Student: The target is a bacterial polymerase nucleotidyl transferase domain-containing protein, possibly just one domain of it: MNKSEIIEILKTLKPQYQQEGMNIVGLFGSFARGEEKSDSDVDIVYEIEKGKTFSMFKYLKYLADLEKSLQHKVDLVRAETIKTDLKPYIYKDMIYV

The starting design is an 84-residue minibinder: SLALSLFKKPVSFEFDVPEKGETLYVSIRPIKGKPNHSRVDIEFADKTYSFELVKDFDMYERLVEGLEKVAEANGFDLDKAPVN

Structure prediction before any mutation:
């Protein structure tokens, strides 16, 4: 599976998740750069709609659903909590969904 | 990442269940001598549900299923629980 196939799946999931206040932002990391290995994680940035709550249970459900849909390990990163010094690293090669 | 933490060090979190006046506690601890294996303890109302978690593609689904089993057995729904 390459970045184009991942992005297609994420675009399909985005409106479904957005109904619950979870907004997929983009793909970053090795898949976004085309440098993935067979054991690479799919790195995804998401955000939560303002005024919505987001529990650890919901986080686990999205991880489970994404890993099932993508058939890869997923690293799911919340945009609102990205440390300032990591932002350039995460966003410079990100493919927005 | 959460996956690294779940198999390298103890991790805990909790969910308030105000309609029951209780809190659900989750403890996930690595198992000595078994890399990529952790023990999960889900405690609610003085009862504990336990299982072994393996680091694989199904691990988050198994965590969700364990939490759902405890919630169903005690008549509440974690999808409707407030954060914190």
């Amino acid at each position: 599976m390459n970045k184009s196939e991942i992005i297609e799946i994420l675009k399909t999931l985005k409106p479904q998740y957005q109904q619950e206040g979870m907004n997929i932002v983009g793909l970053f990391g090795s898949f976004a750069r085309g440098e993935e290995k067979s054991d690479s994680d799919v790195d995804i940035v998401y955000e939560i709609e303002k005024g919505k709550t987001f529990s650890m249970f919901k986080y686990l459900k999205y991880l489970a659903d994404l890993e099932k849909s993508l058939q890869h390990k997923v690293d799911l990163v919340r945009a609102e909590t990205i440390k300032t010094d990591l932002k350039p690293y995460i966003y410079k090669d990100m493919i927005y969904v | 990442s959460l996956a690294l933490s779940l198999f390298k060090k103890p991790v805990s979190f909790e969910f308030d269940v105000p309609e029951k006046g209780e809190t659900l506690y989750v403890s996930i601890r690595p198992i000595k001598g078994k890399p990529n294996h952790s023990r999960v303890d889900i405690e609610f109302a003085d009862k504990t549900y336990s299982f072994e978690l393996v680091k694989d593609f199904d691990m988050y689904e198994r965590l969700v299923e364990g939490l759902e089993k405890v919630a169903e057995a005690n008549g509440f729904d974690l999808d409707k629980a407030p954060v914190n």

What is the site like?

Tutor: It is mostly helical. Target Met56, Phe57, Leu60, Leu63 and Ala64 form a hydrophobic patch, bordered by Lys61, Glu67, Lys68 and a loop spanning Gln71 to Lys73. The binder covers it mainly with its second helix, first strand and loops. All structures and outcomes here are computed predictions, not laboratory measurements.

Student: Each variant is compared with the best design so far, the baseline. How do L67M and L78M fare?

Tutor: They are superior by the score and enter the baseline. Binder positions 67, in the second helix, and 78, in a loop, touch target Phe57 before and after. Flexible methionines may fit around its ring better, though neither replacement is tested alone.

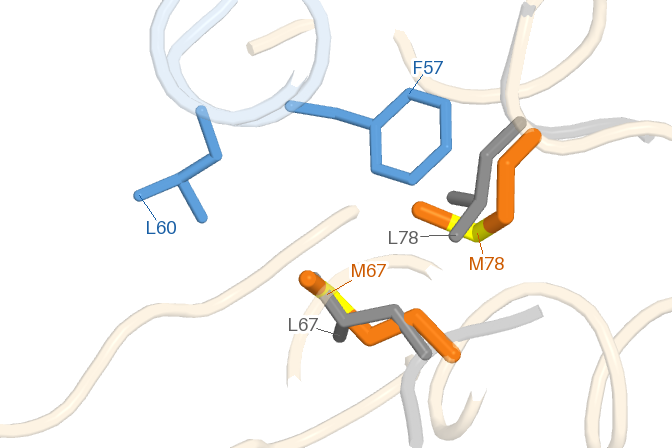
L67M and L78M beside target Phe57 and Leu60, with old side chains gray, new ones orange and target residues blue. Only one of the repeated predictions is pictured each time, with dashes for its possible hydrogen bonds; a bond that most other predictions lack is treated as absent in the text.

Student: What about F57K, D58N and Y60W?

Tutor: That variant is far inferior by the score. In a binder loop, position 57 loses target Gln71, His72 and Lys73, and 58 loses its salt bridge to target Lys68. Binder Trp60 still covers the patch and hydrogen-bonds to target Glu67, but its bulk may also be a liability.

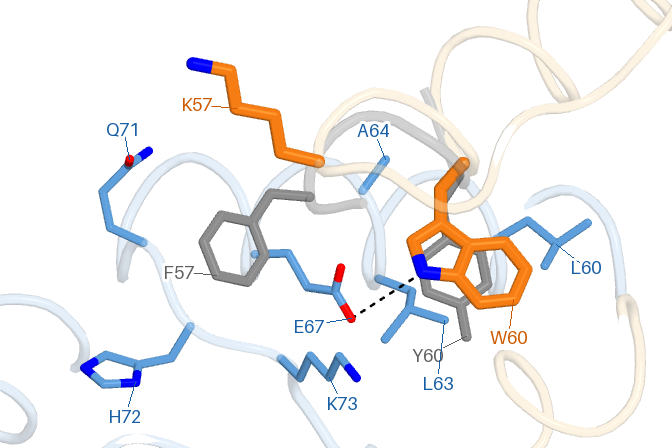
Y60W and F57K with target Leu60, Glu67 and Gln71 to Lys73.

Student: And L2F, F15R and E61N?

Tutor: The score is about level, so the baseline stays. In the binder's first helix, Phe2 rests against target Met56, Tyr59 and Leu60. However, strand residue 15 loses target Met56 and Phe57, and second-helix residue 61 loses its salt bridge to target Lys68. Gains and losses may cancel.

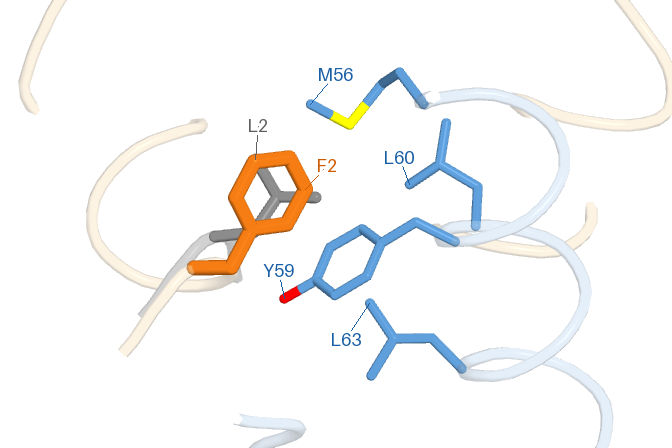
L2F with target Met56, Tyr59, Leu60 and Leu63.

Student: What do K8R and Y60V do?

Tutor: They roughly tie with the baseline and are not kept. Binder position 8 has no stable contact either way. In the second helix, Val60 retains target Leu60, Leu63 and Ala64, while binder Phe57 takes over the contact with target Glu67. A ring at 60 seems dispensable.

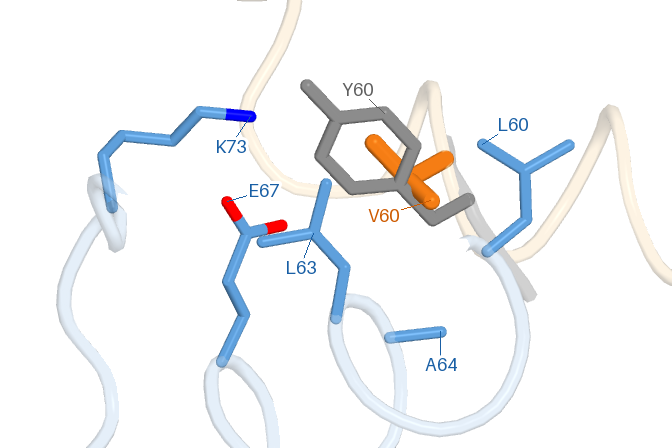
Y60V with target Leu60, Leu63, Ala64 and Glu67.

Student: How about M67F, M78D and D79I?

Tutor: By the score, they are far inferior, and the binder cannot be placed reliably. Its methionines previously met target Phe57, and its Asp79 paired with target Lys61. Crowding, or charge beside the aromatic ring, could be responsible.

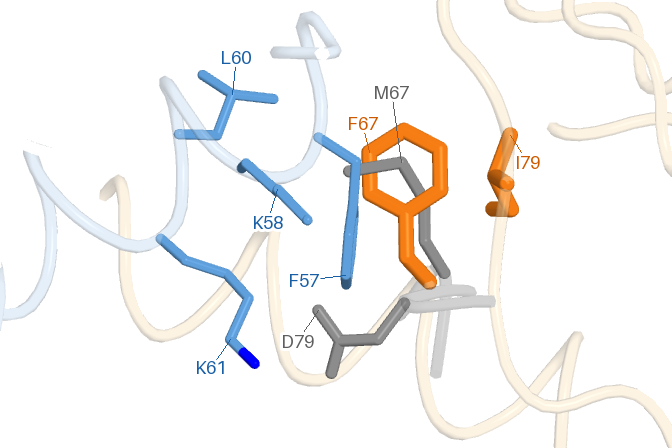
D79I and M67F overlaid on the earlier pose, with target Phe57 and Lys61.

Student: What happens with F13Y, F15Y and Y60G?

Tutor: This variant is far inferior by the score. On the binder's first strand, Tyr13 keeps target Met56, but Tyr15 loses target Met56 and Phe57 and only grazes Ser55. Binder Gly60 has no side chain to cover the patch, and glycine may also loosen the helix.

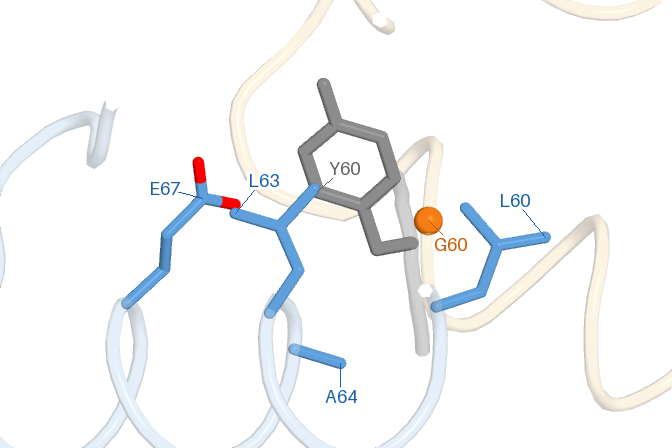
Y60G with target Leu60, Leu63, Ala64 and Glu67.

Student: And E61R with V64A?

Tutor: The pair is inferior by the score. Reversing the charge at binder 61 removes the salt bridge to target Lys68. A helical turn away, the shorter Ala64 no longer reaches target Phe57 or Leu60. A new salt bridge from binder Glu68 to target Lys61 apparently cannot compensate.

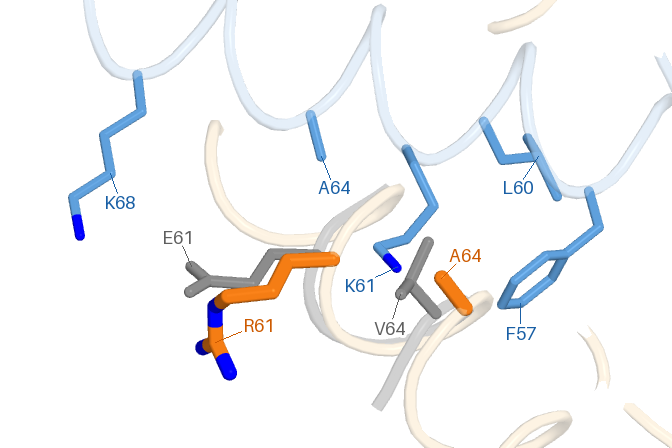
V64A and E61R with target Phe57, Leu60, Lys61 and Lys68.

Student: What if E61R comes with L2S?

Tutor: That is also inferior by the score. Binder Ser2 trades light hydrophobic contacts for a backbone hydrogen bond to target Asp75. The bridge to target Lys68 disappears again, suggesting that a positive side chain suits this spot poorly.

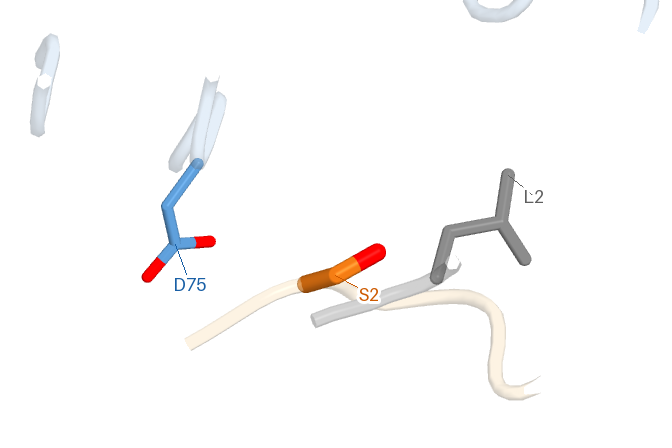
L2S with target Asp75, the old binder overlaid on the new pose.

Student: How do Y60V and V83D compare?

Tutor: They are superior by the score, and both carry forward. Binder Val60 keeps the hydrophobic contacts and gives up target Glu67. Binder Leu2 gains target Leu63, Phe13 gains target Leu60, and Phe15 exchanges target Met56 for Ser55. Since Y60V with K8R was neutral, V83D may contribute, but this tail residue has no stable contact to explain it.

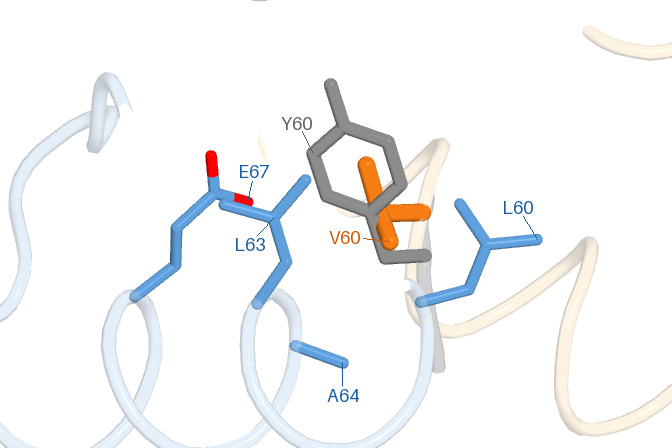
Y60V against target Leu60, Leu63, Ala64 and Glu67.

Student: What about S1N, V60W and N84Y?

Tutor: The result is far inferior by the score, despite hydrogen bonds from binder Asn1 to target Asp41 and binder Trp60 to target Glu67. The binder's terminal residue 84 remains unengaged, and its Leu2 loses target Leu63. Both Trp60 variants fare badly, so the ring may be too large.

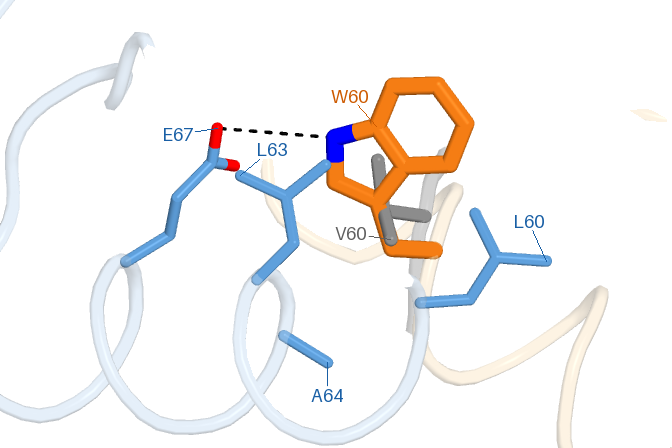
V60W with target Leu60, Leu63, Ala64 and Glu67.

Student: And F57Y, E61L and L63D?

Tutor: They prove far inferior by the score, with no dependable binding arrangement predicted. Binder Leu61 cannot form a salt bridge with target Lys68, and Asp63 puts charge where leucine met target Leu60. The effect of adding a hydroxyl at binder 57 cannot be separated from these.

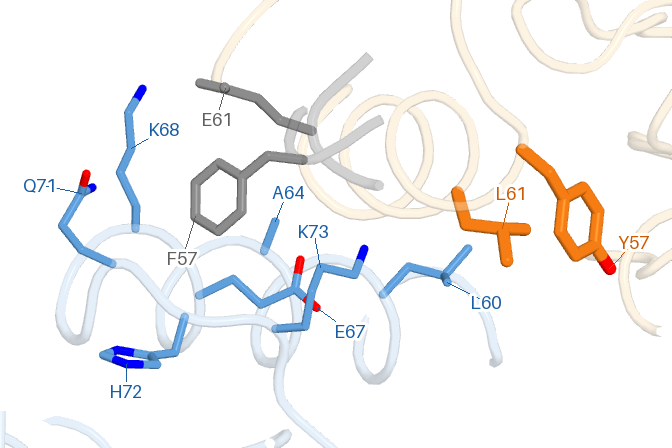
F57Y and E61L overlaid on the earlier pose, with target Glu67, Lys68, Gln71 and His72.

Student: What comes of F57V and E61D?

Tutor: This pair is inferior by the score. Binder Asp61 preserves the bridge to target Lys68, while Val57 loses target Gln71 and His72 and only brushes Glu67. Losing the ring's reach is the likelier cause.

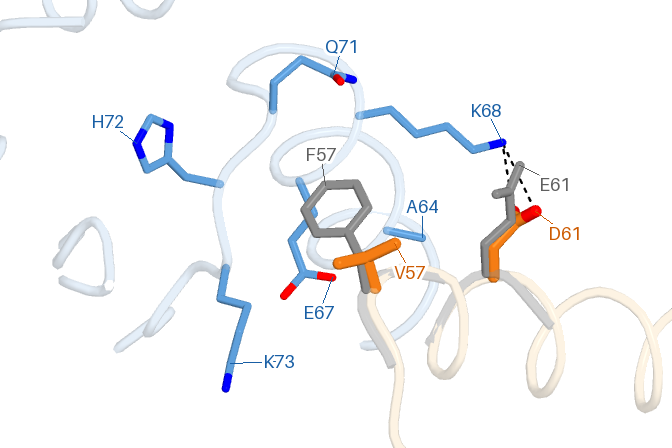
F57V and E61D with target Glu67, Lys68, Gln71 and His72.

Student: How about F15W, F57L and D79E?

Tutor: By the score, they are inferior. Binder Trp15 meets target Met56 and Phe57, Leu57 lies along the target loop, and Glu79 keeps the bridge to target Lys61. Binder Leu63 loses target Leu60, but otherwise the contacts explain little.

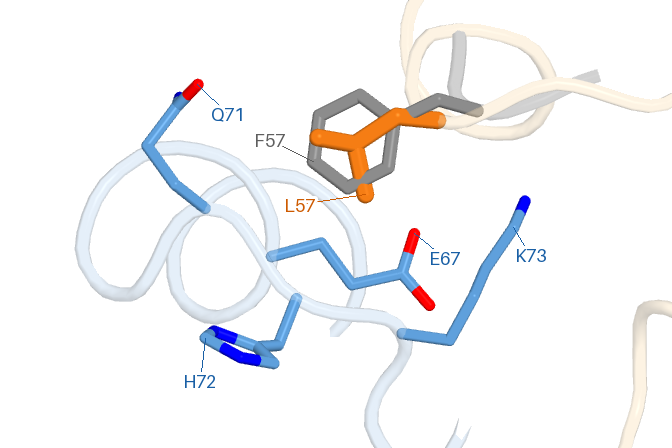
F57L with target Glu67, Gln71, His72 and Lys73.

Student: And R62K with E65K?

Tutor: The score is essentially unchanged, and neither is kept. These second-helix positions have no lasting target contact before or after, which may be why even a charge reversal is tolerated.

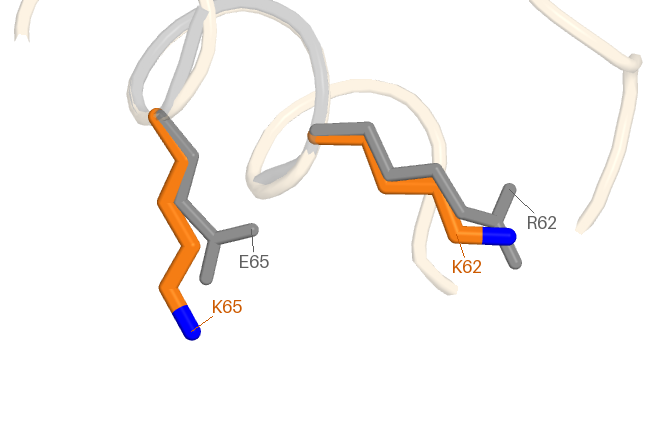
R62K and E65K, with no target residue near enough to draw.

Student: What do A3H, L4V and E68R do?

Tutor: They are superior by the score and join the baseline. In the binder's first helix, His3 gains a hydrogen bond to target Glu67 and touches Lys73, while Val4 stays unengaged. Binder Arg68 keeps target Phe57, although both 68 and 79 lose their bridges to target Lys61. Binder Asp79 now meets target Phe57, and Asp83 reaches target Phe54 and the Ser55 backbone. No single replacement can take the credit.

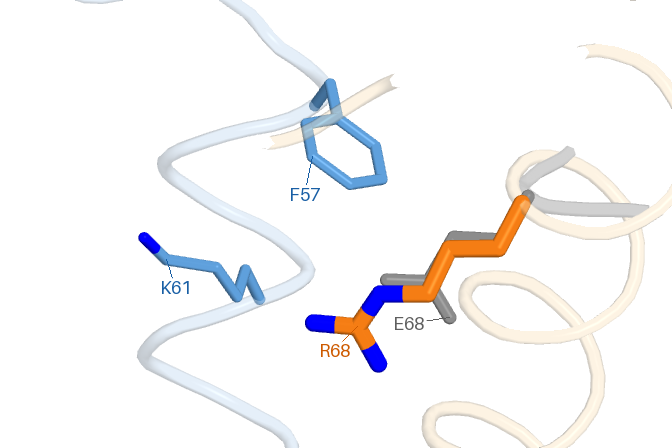
E68R with target Phe57 and Lys61.

Student: What about I28V, K55N and E65K?

Tutor: That variant is far inferior by the score. None of these binder positions, in the second strand, fourth strand and second helix, steadily touches the target. Yet binder Asp83 exchanges target Phe54 and Ser55 for a salt bridge to Lys58, suggesting an indirect effect.

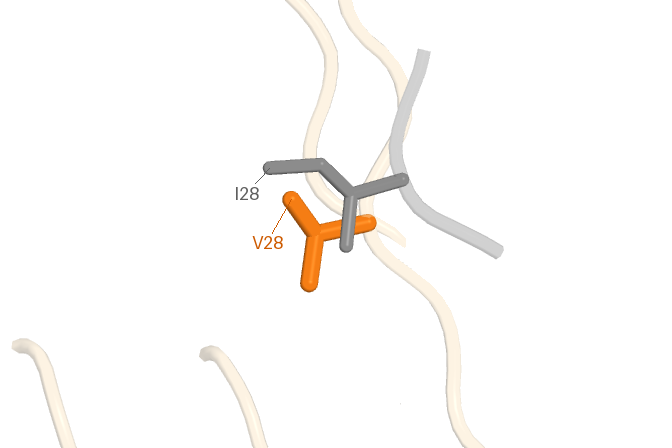
I28V, with no target residue close enough to show.

Student: And K55N with D56N?

Tutor: These are far inferior by the score too. Binder Asn55 only skims target Lys73, and loop residue 56 remains unengaged. Binder Phe57 loses target Glu67 and Asp79 loses target Phe57, but such shifts hardly explain so large a drop.

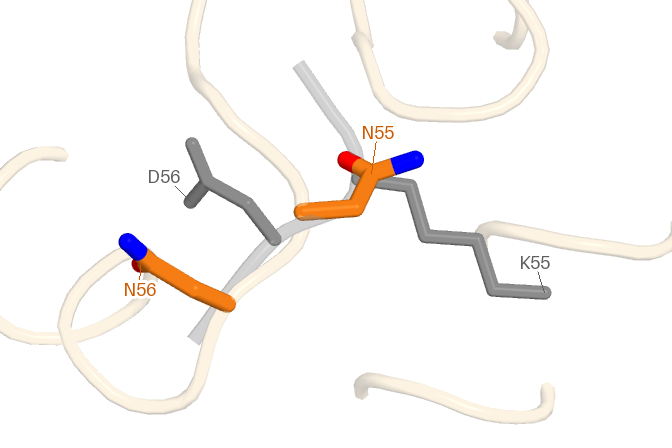
K55N and D56N, with no target residue within drawing range.

Student: How do L2F, L63F and M78G fare?

Tutor: They are far inferior by the score, and the binder's placement becomes uncertain. The old side chains met target Leu63, Leu60 and Phe57, respectively. Binder Phe2 appeared in a neutral variant, so crowding at 63 or a cavity at 78 seems more likely to matter.

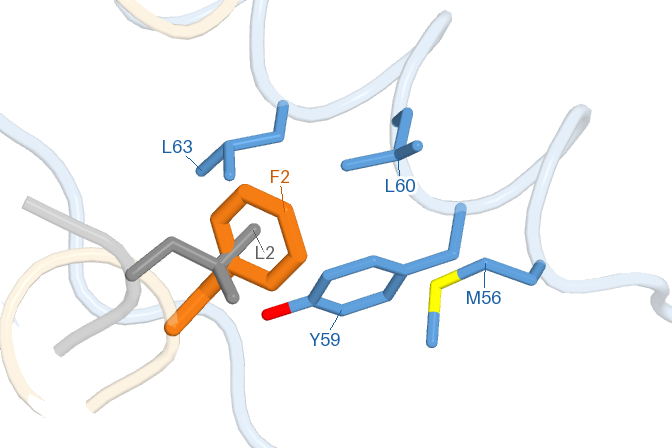
L2F beside target Met56, Tyr59, Leu60 and Leu63.

Student: And K55N with R68E?

Tutor: By the score, the pair is far inferior. Binder Glu68 still touches target Phe57, while Asp79 leaves that ring for target Lys61 and Asp83 loses a hydrogen bond to target Ser55. Every K55N variant drops sharply, so binder Lys55 may support the fold or the adjacent loop, though the replacement is never isolated.

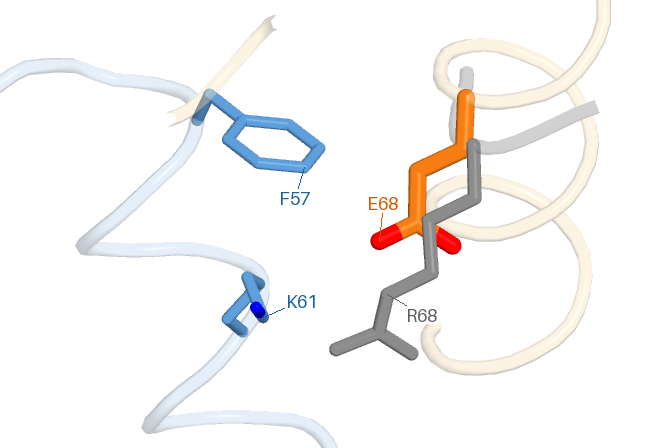
R68E with target Phe57 and Lys61.

Student: Which design is best overall?

Tutor: The one carrying A3H, L4V, Y60V, L67M, E68R, L78M and V83D, which is far superior to the start by the score and has a confidently predicted interface: SLHVSLFKKPVSFEFDVPEKGETLYVSIRPIKGKPNHSRVDIEFADKTYSFELVKDFDMVERLVEGMRKVAEANGFDMDKAPDN

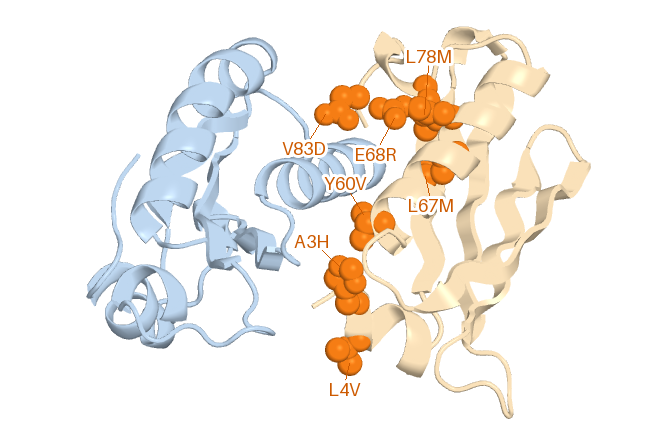
The final complex, with the target pale blue, the binder pale orange and side chains that differ from the start as orange spheres.

Student: What does this target want from a binder?

Tutor: The predictions favor close hydrophobic cover of the patch. Binder Phe15, Val64, Met67 and Met78 surround target Phe57, joined by Arg68 and Asp79. Binder Leu2, Phe13, Val60 and Leu63 cover the area around target Leu60 and Leu63.

At the rim, they favor phenylalanine at binder 57 against the target loop and an acid at 61 facing target Lys68. The best design also has hydrogen bonds from binder His3 to target Glu67 and from binder Asp83 to target Thr53 through Ser55.

Because the replacements come in groups, the cautions are inferences. The predictions favor keeping binder Lys55 and avoiding tryptophan or glycine at 60, arginine at 61, a smaller side chain at 57 or 64, and aspartate at 63 or 78.